# Substitutions in an antibody Fv directed at a DUF771 domain-containing protein

The surface that this antibody Fv covers on the DUF771 domain-containing protein of *Mammaliicoccus sciuri* is almost entirely helical. It is rich in lysine, arginine and glutamate, with several aromatic side chains among them.

Target sequence: MSQTIQATINIPPDYVLIKKVEHKQLVERQAIAMTMKEVCEEFQRDRTWVKKNVMDKPYFRRKIEKFSQFPEGKNGQYRFHRRKMLKFMDEYYEEIIERSEEN

Starting Fv: VH: EVQLVQSGAEVKKPGASVKVSCKASGYNFTYSYLHWVRQAPGQGLEWIGYIKPSDGETTYRRKFQGRVTMTADTSTSTVYMELSSLRSEDTAVYYCARAYRRSAPLEYWGQGTLVTVSS VL: DVQVTQSPSSLSASVGDRVTITCRSSQSVISEDGVNALSWYLHKPGKAPQLLIYEGAYRASGVPDRFSGSGSGTDFTLTISSLQPEDFATYYCQQSLYLPQTFGQGTKVEIK

Modelled complex:
């Protein structure tokens, strides 16, 4: 038979309450490989936009393919080195937006 | 279209300062870098430095450090380059030029501003 | 500072000639991404410089295909396959990987 005690606990201002599952997900290391889905999430753009304005542009592709595997054939998948892809996006984001708006 | 329009020619005496403007249009002013490059008579092109208008980040070639100041006014999409303590060897045509990134090529150029320093 | 040296300093050529200009950097200009941060510009008196070649090999928009770039790392070449009257100008290479960015001393191409 369990017993219950009610108590009031103040949460310090530099702490938050989160579920145990959420805490575990935050501390887990991200994979070294990054997927096209993750790239789209970073851009906050759909796959069609990212493919058109980034992956299929020769200017950007030449840079990305040095650290990435582009799909070969119908069922191929993109795989990017995560750290290098995030660096590329950080360095080229403004240029990607500017060039996407040049019609 | 991308355009960079610079202020007009200046005649200055040694020891004075000059402030050259470069008004940008046809692109998002805060998304790129503006560089300044000069050419003295009979000489080649010389890089002076750059500014990133979004945050005011600047880098200057060492020989100009302490004499050059670059500023940006986002409300008018204009970059200014001020060069102080002018000498006769500062006589040159001064160009502003736009690059998409710090290390990118200088793709768009202003028309140039002749600054003449003479007594 | 990274030294950038062009050769020759000047040349004379006839319309239709093949012209070759070289550019040597004291350090490799290949970025971590494998990109050659080396550009070529055309400059005529009274006009702004014009970008011809970027990343060592690629023509800028609107640049005629008689202009080509080659090379990697420290050694680069600009080639004009068939010189035209409008190609009379001074040509500059530029490295943009290292600060300060540096230009070559220029190559003046004169039409005979």
């Amino acid at each position: 038979m369990s017993q219950t005690i009610q108590a009031t606990i103040n949460i310090p201002p530099d702490y938050v309450l989160i579920k145990k599952v959420e805490h575990k997900q935050l501390v887990e290391r991200q994979a070294i490989a990054m997927t096209m889905k993750e790239v789209c999430e970073e851009f906050q753009r759909d796959r069609t936009w990212v493919k058109k304005n980034v992956m299929d542009k020769p200017y950007f592709r030449r840079k990305i393919e040095k650290f990435s595997q582009f799909p070969e054939g119908k069922n191929g998948q993109y795989r990017f080195h995560r750290r290098k892809m995030l660096k590329f996006m950080d360095e080229y984001y403004e240029e990607i937006i500017e060039r996407s708006e040049e019609n | 279209e991308v355009q960079l329009v610079q202020s007009g020619a200046e005649v200055k005496k040694p020891g004075a300062s000059v402030k050259v403007s470069c008004k940008a249009s046809g692109y998002n002013f805060t998304y790129s870098y503006l560089h300044w490059v000069r050419q003295a008579p009979g000489q080649g092109l010389e890089w002076i430095g750059y500014i990133k208008p979004s945050d005011g980040e600047t880098t200057y070639r060492r020989k100009f450090q302490g004499r050059v100041t670059m500023t940006a006014d986002t409300s008018t999409s204009t970059v200014y380059m001020e060069l102080s303590s002018l000498r006769s060897e500062d006589t040159a045509v001064y160009y502003c030029a736009r690059a998409y990134r710090r290390s990118a090529p200088l793709e768009y150029w202003g028309q140039g501003t002749l600054v003449t320093v003479s007594s | 500072d990274v030294q950038v040296t062009q050769s020759p300093s000047s040349l004379s050529a006839s319309v239709g000639d093949r012209v070759t200009i070289t550019c040597r950097s004291s350090q490799s200009v290949i970025s971590e991404d494998g990109v050659n941060a080396l550009s070529w510009y055309l400059h005529k008196p009274g006009k702004a410089p014009q970008l011809l070649i970027y990343e060592g090999a690629y023509r800028a928009s609107g640049v005629p295909d008689r202009f080509s770039g080659s090379g990697s790392g420290t050694d680069f070449t600009l080639t004009i396959s068939s010189l035209q009257p409008e190609d009379f100008a001074t040509y500059y290479c530029q490295q943009s990987l290292y600060l300060p960015q540096t230009f070559g001393q220029g190559t003046k191409v004169e039409i005979k």

Residues are numbered sequentially along each chain, not by an antibody convention. All structures and changes in binding described here are computed predictions, not laboratory measurements. Each step makes one substitution in the best design so far and is ranked against that design.

## Heavy-chain p.Tyr100Trp

Heavy-chain p.Tyr100Trp, in CDR-H3, scores below the starting design. The tyrosine lies against target Glu95, Glu98 and Arg99 and hydrogen-bonds to Glu102. The variant cannot be placed reliably on the target, so its contacts are unknown, but the bulkier indole, which lacks a hydroxyl, may fit this polar site poorly. Tyrosine stays.

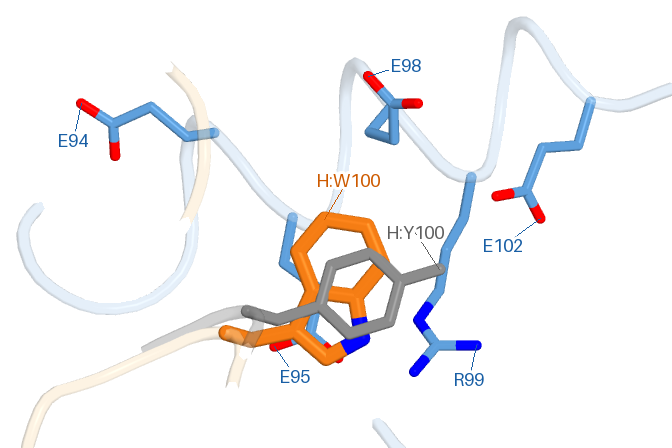
Heavy-chain p.Tyr100Trp, with the old side chain in gray, the new one in orange, and target Glu94, Glu95, Glu98, Arg99 and Glu102 in blue. In every panel, a dashed line is a polar contact in that particular model; the text follows the consensus of the predictions, so the two can differ.

## Light-chain p.Glu55Leu

In CDR-L2, light-chain p.Glu55Leu is predicted to destabilize the complex severely and is discarded. The glutamate forms salt bridges with target Arg62 and Lys63. No dependable arrangement emerges for the variant; leucine presumably leaves these basic residues without a compensating charge.

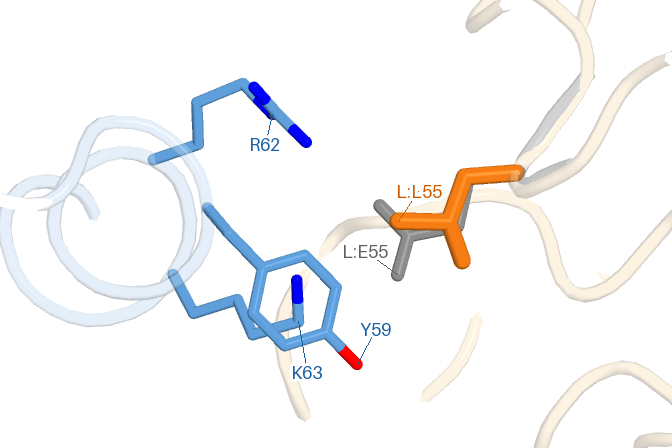
Light-chain p.Glu55Leu, superposed on the earlier design's pose, with target Tyr59, Arg62 and Lys63.

## Heavy-chain p.Tyr31Lys

Heavy-chain p.Tyr31Lys, in CDR-H1, scores about level with the starting design. Tyrosine rests on target Glu94, Ile97 and Glu98, whereas lysine pairs with Glu94 and still touches Glu98. Heavy-chain Tyr27, Arg98 and Tyr100 gain interactions with target Glu102, but salt bridges are lost between heavy-chain Lys52 and target Glu94, and between light-chain Glu55 and target Arg62. Gains and losses appear to cancel, and the substitution is not kept.

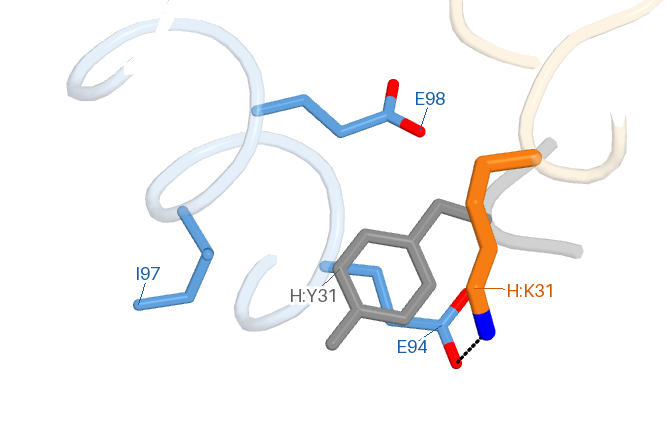
Heavy-chain p.Tyr31Lys beside target Glu94, Ile97 and Glu98.

## Heavy-chain p.Tyr100Asn

With heavy-chain p.Tyr100Asn, the Fv is far inferior by the score, so tyrosine again stays. The variant's binding geometry is uncertain. Asparagine can form hydrogen bonds, but it is probably too short to cover target Glu95, Glu98 and Arg99 and reach Glu102 as tyrosine does.

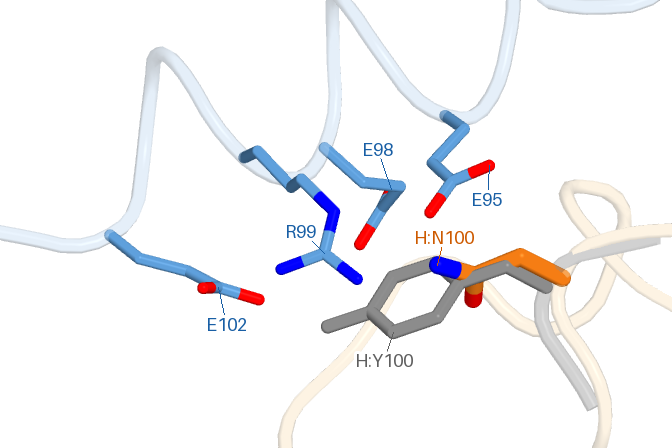
Heavy-chain p.Tyr100Asn, superposed on the earlier design's pose, with target Glu95, Glu98, Arg99 and Glu102.

## Heavy-chain p.Arg101Asn

At the next CDR-H3 position, heavy-chain p.Arg101Asn scores far below the starting design and is dropped. The arginine forms salt bridges with target Glu91 and Glu95, hydrogen-bonds to Tyr59 and Tyr92, and lies against Tyr92. The variant yields no trustworthy complex to inspect, but a short, neutral amide is unlikely to sustain this network.

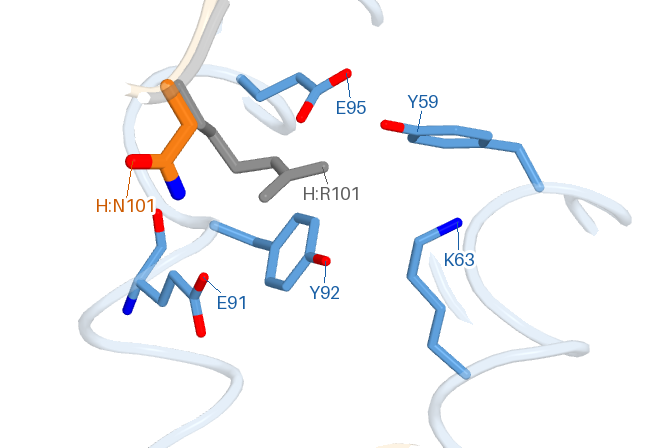
Heavy-chain p.Arg101Asn, superposed on the earlier design's pose, with target Tyr59, Lys63, Glu91, Tyr92 and Glu95.

## Heavy-chain p.Tyr100Arg

Heavy-chain p.Tyr100Arg scores above the starting design and becomes the best design so far. Arginine preserves the packing against target Glu95 and Arg99 and forms salt bridges with Glu98 and Glu102, which apparently outweigh the nearby positive charge of Arg99. Heavy-chain Arg101 loses its hydrogen bond to target Tyr59 but settles against Glu95, and light-chain Glu32 gains packing with target Lys87. Set beside tryptophan and asparagine, the result suggests that this position rewards reach combined with positive charge.

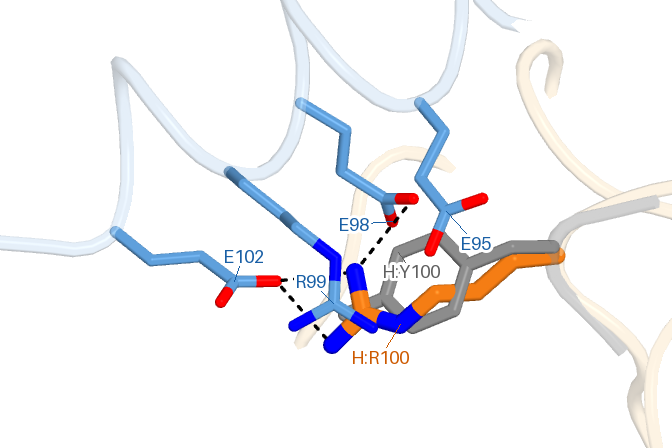
Heavy-chain p.Tyr100Arg among target Glu95, Glu98, Arg99 and Glu102.

## Heavy-chain p.Tyr31Thr

On this background, heavy-chain p.Tyr31Thr is inferior by the score and is not retained. Tyrosine here covers target Ile97 and Glu98, while threonine meets only Glu94. Heavy-chain Arg101 recovers its hydrogen bond to target Tyr59, but the packing that it and light-chain Glu32 gained in the previous step disappears. Since lysine was tolerated, position 31 may need a side chain long enough to lie across target Glu98, aromatic or not.

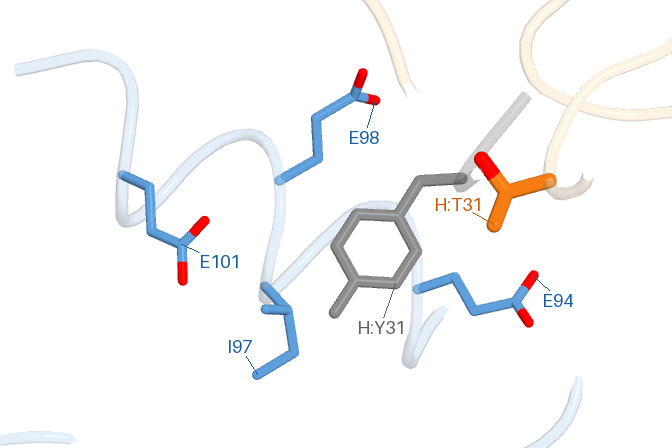
Heavy-chain p.Tyr31Thr with target Glu94, Ile97, Glu98 and Glu101.

## Light-chain p.Ala37Asn

Light-chain p.Ala37Asn, in CDR-L1, is predicted to stabilize the complex and is carried forward. Neither residue makes a persistent contact with the target. Elsewhere in the loop, however, light-chain Glu32 gains a salt bridge with target Arg83, and light-chain Asp33 a hydrogen bond to target Tyr92. The effect is probably indirect, perhaps through the conformation of the loop.

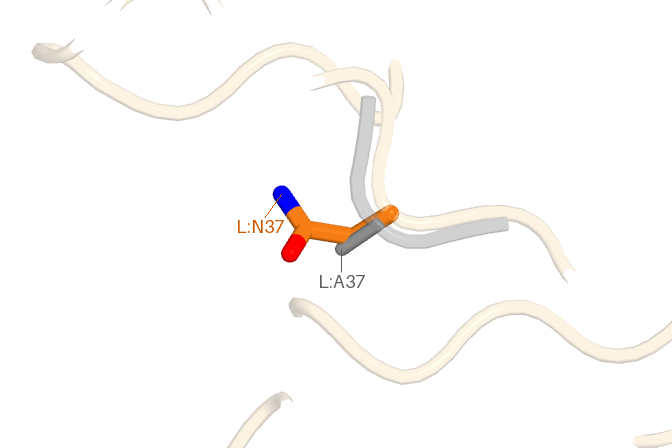
Light-chain p.Ala37Asn, with no target residue near enough to be drawn.

## Light-chain p.Tyr58Trp

The CDR-L2 substitution light-chain p.Tyr58Trp scores below the best design so far, and tyrosine is retained. Both rings lie against target Arg62, so the contacts do not explain the difference.

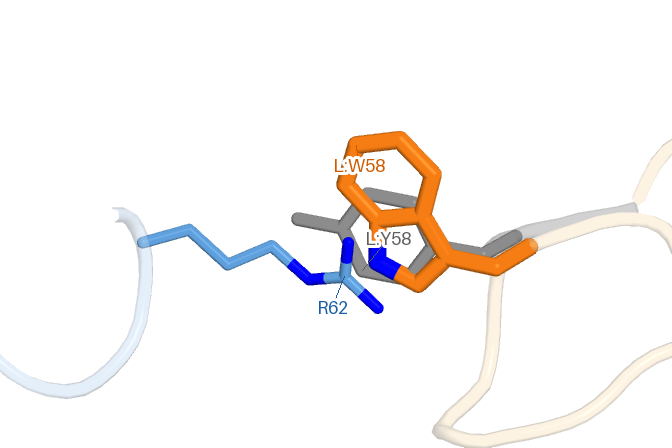
Light-chain p.Tyr58Trp next to target Arg62.

## Light-chain p.Asp33Ile

Light-chain p.Asp33Ile, in CDR-L1, is superior by the score and is kept. Aspartate hydrogen-bonds to target Tyr92 but holds its negative charge close to Glu91. Isoleucine gives up that bond and nestles among target Phe67, Lys84, Lys87, Phe88 and Tyr92. The aromatic rings and the aliphatic stems of the lysines offer a nonpolar patch within a charged surface. Covering it and removing the repulsion may both contribute, and this step cannot separate them.

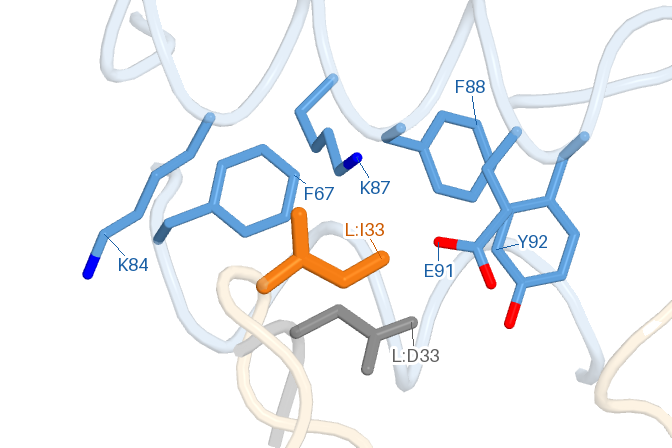
Light-chain p.Asp33Ile with target Phe67, Lys84, Lys87, Phe88, Glu91 and Tyr92.

## Heavy-chain p.Arg98Ser

In CDR-H3, heavy-chain p.Arg98Ser is predicted to destabilize the complex and is set aside. Arginine forms a salt bridge with target Glu98, whereas serine has no lasting contact with the target. The bridge seems to matter even though heavy-chain Arg100 can pair with the same glutamate.

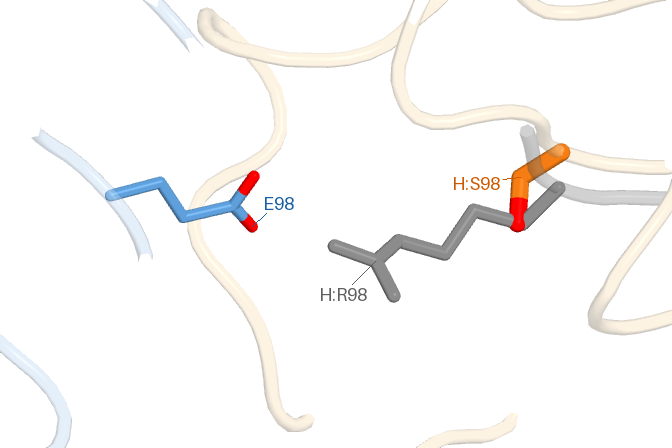
Heavy-chain p.Arg98Ser opposite target Glu98.

## Heavy-chain p.Arg101Lys

Heavy-chain p.Arg101Lys scores below the best design so far, so arginine remains. Lysine keeps the salt bridge with target Glu95 and the packing against Tyr92, but loses the bridge to Glu91, the hydrogen bond to Tyr92 and the packing against Glu95. Charge alone thus appears insufficient: the broad guanidinium group can engage several partners at once, which neither lysine nor asparagine seems to match.

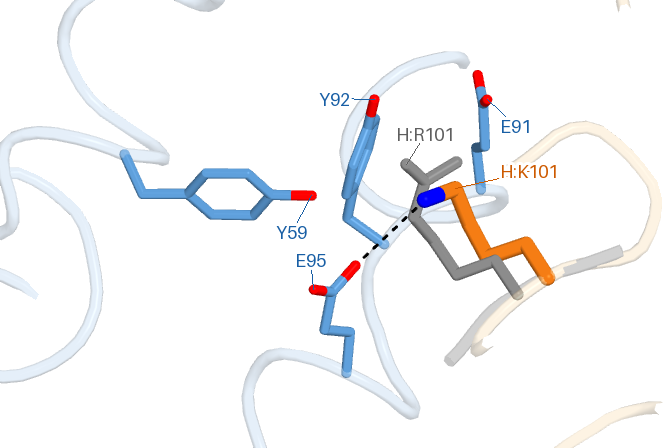
Heavy-chain p.Arg101Lys with target Tyr59, Glu91, Tyr92 and Glu95.

## Heavy-chain p.Ser32Gly

The CDR-H1 substitution heavy-chain p.Ser32Gly scores above the best design so far and is adopted. Serine only grazes target Glu98. With glycine, the backbone hydrogen-bonds to target Glu94, and light-chain Glu32 also gains packing against target Lys87. Removing the side chain may let the loop approach the helix more closely or adopt a backbone geometry that serine disfavors.

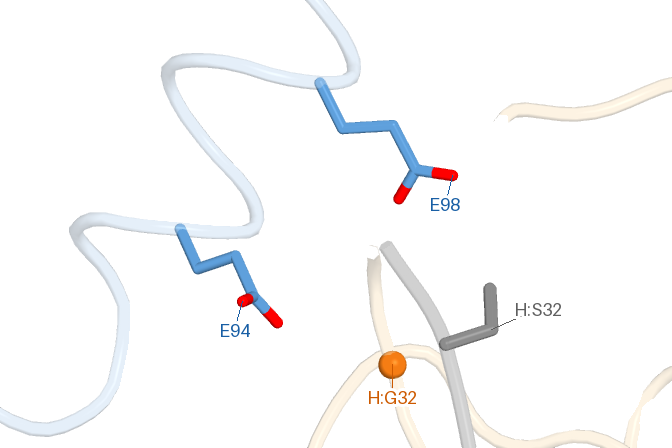
Heavy-chain p.Ser32Gly near target Glu94 and Glu98.

## Heavy-chain p.Gly32Phe

At the same position, heavy-chain p.Gly32Phe is far inferior by the score, and glycine stays. The ring rests on target Glu98, but the backbone hydrogen bond to Glu94 is gone. Also lost are the packing of heavy-chain Tyr31 on target Glu94, the salt bridge from heavy-chain Arg98 to target Glu98, and the contact of light-chain Tyr54 with target Tyr59. Losses in both chains suggest that bulk here displaces the Fv, consistent with the ranking of glycine above serine.

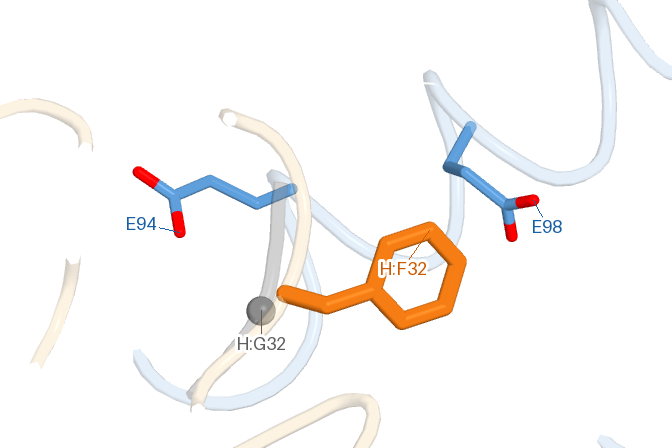
Heavy-chain p.Gly32Phe near target Glu94 and Glu98.

## Light-chain p.Tyr98Ile

Light-chain p.Tyr98Ile, in CDR-L3, leaves the score essentially unchanged and is not carried forward. Neither side chain engages the target consistently, which plausibly accounts for the tolerance.

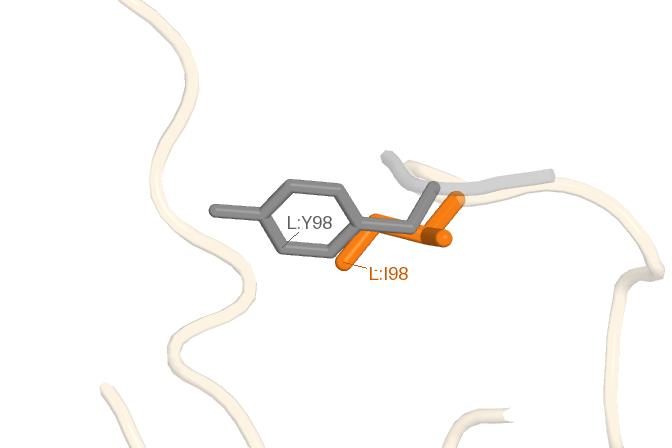
Light-chain p.Tyr98Ile, with no target residue close enough to appear.

## The resulting design

The best design overall combines heavy-chain p.Ser32Gly/p.Tyr100Arg with light-chain p.Asp33Ile/p.Ala37Asn. It scores far above the starting design, and its interface is predicted with confidence.

Final Fv: VH: EVQLVQSGAEVKKPGASVKVSCKASGYNFTYGYLHWVRQAPGQGLEWIGYIKPSDGETTYRRKFQGRVTMTADTSTSTVYMELSSLRSEDTAVYYCARARRRSAPLEYWGQGTLVTVSS VL: DVQVTQSPSSLSASVGDRVTITCRSSQSVISEIGVNNLSWYLHKPGKAPQLLIYEGAYRASGVPDRFSGSGSGTDFTLTISSLQPEDFATYYCQQSLYLPQTFGQGTKVEIK

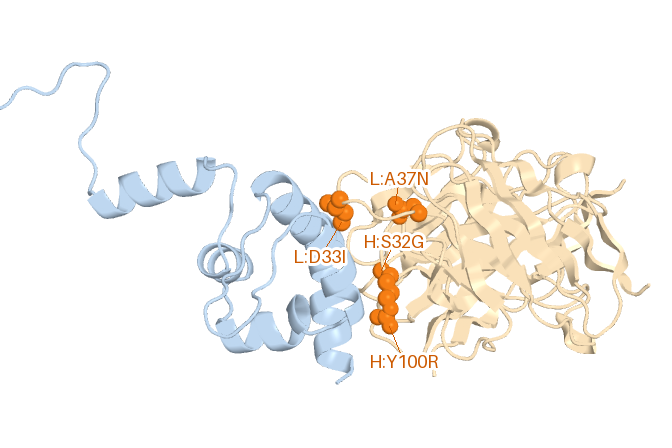
The whole final complex, with the target in pale blue, the Fv in pale orange and the side chains that differ from the start as orange spheres.

## What the target favors in a binder

Against the acidic stretch from target Glu91 to Glu102, the predictions favor arginines at heavy-chain positions 98, 100 and 101. Alongside them, they favor glycine at heavy-chain position 32 and a long side chain, tyrosine or lysine, at position 31. Heavy-chain Lys52 and Ser103 add polar contacts with target Glu94 and Glu91 respectively, although neither is varied here.

In the light chain, the predictions favor glutamate at position 55, facing target Arg62 and Lys63, and nonpolar isoleucine at position 33, on the patch around target Phe67, Phe88 and Tyr92. Tyrosine is preferred to tryptophan at light-chain position 58, and asparagine to alanine at position 37, the latter apparently by an indirect effect.

Predicted binding suffers when the heavy-chain arginines give way to short neutral residues, or even to lysine at position 101. Also best avoided are tryptophan at heavy-chain position 100, threonine at 31 and bulk at 32, as well as a nonpolar residue at light-chain position 55 and an acidic one at 33.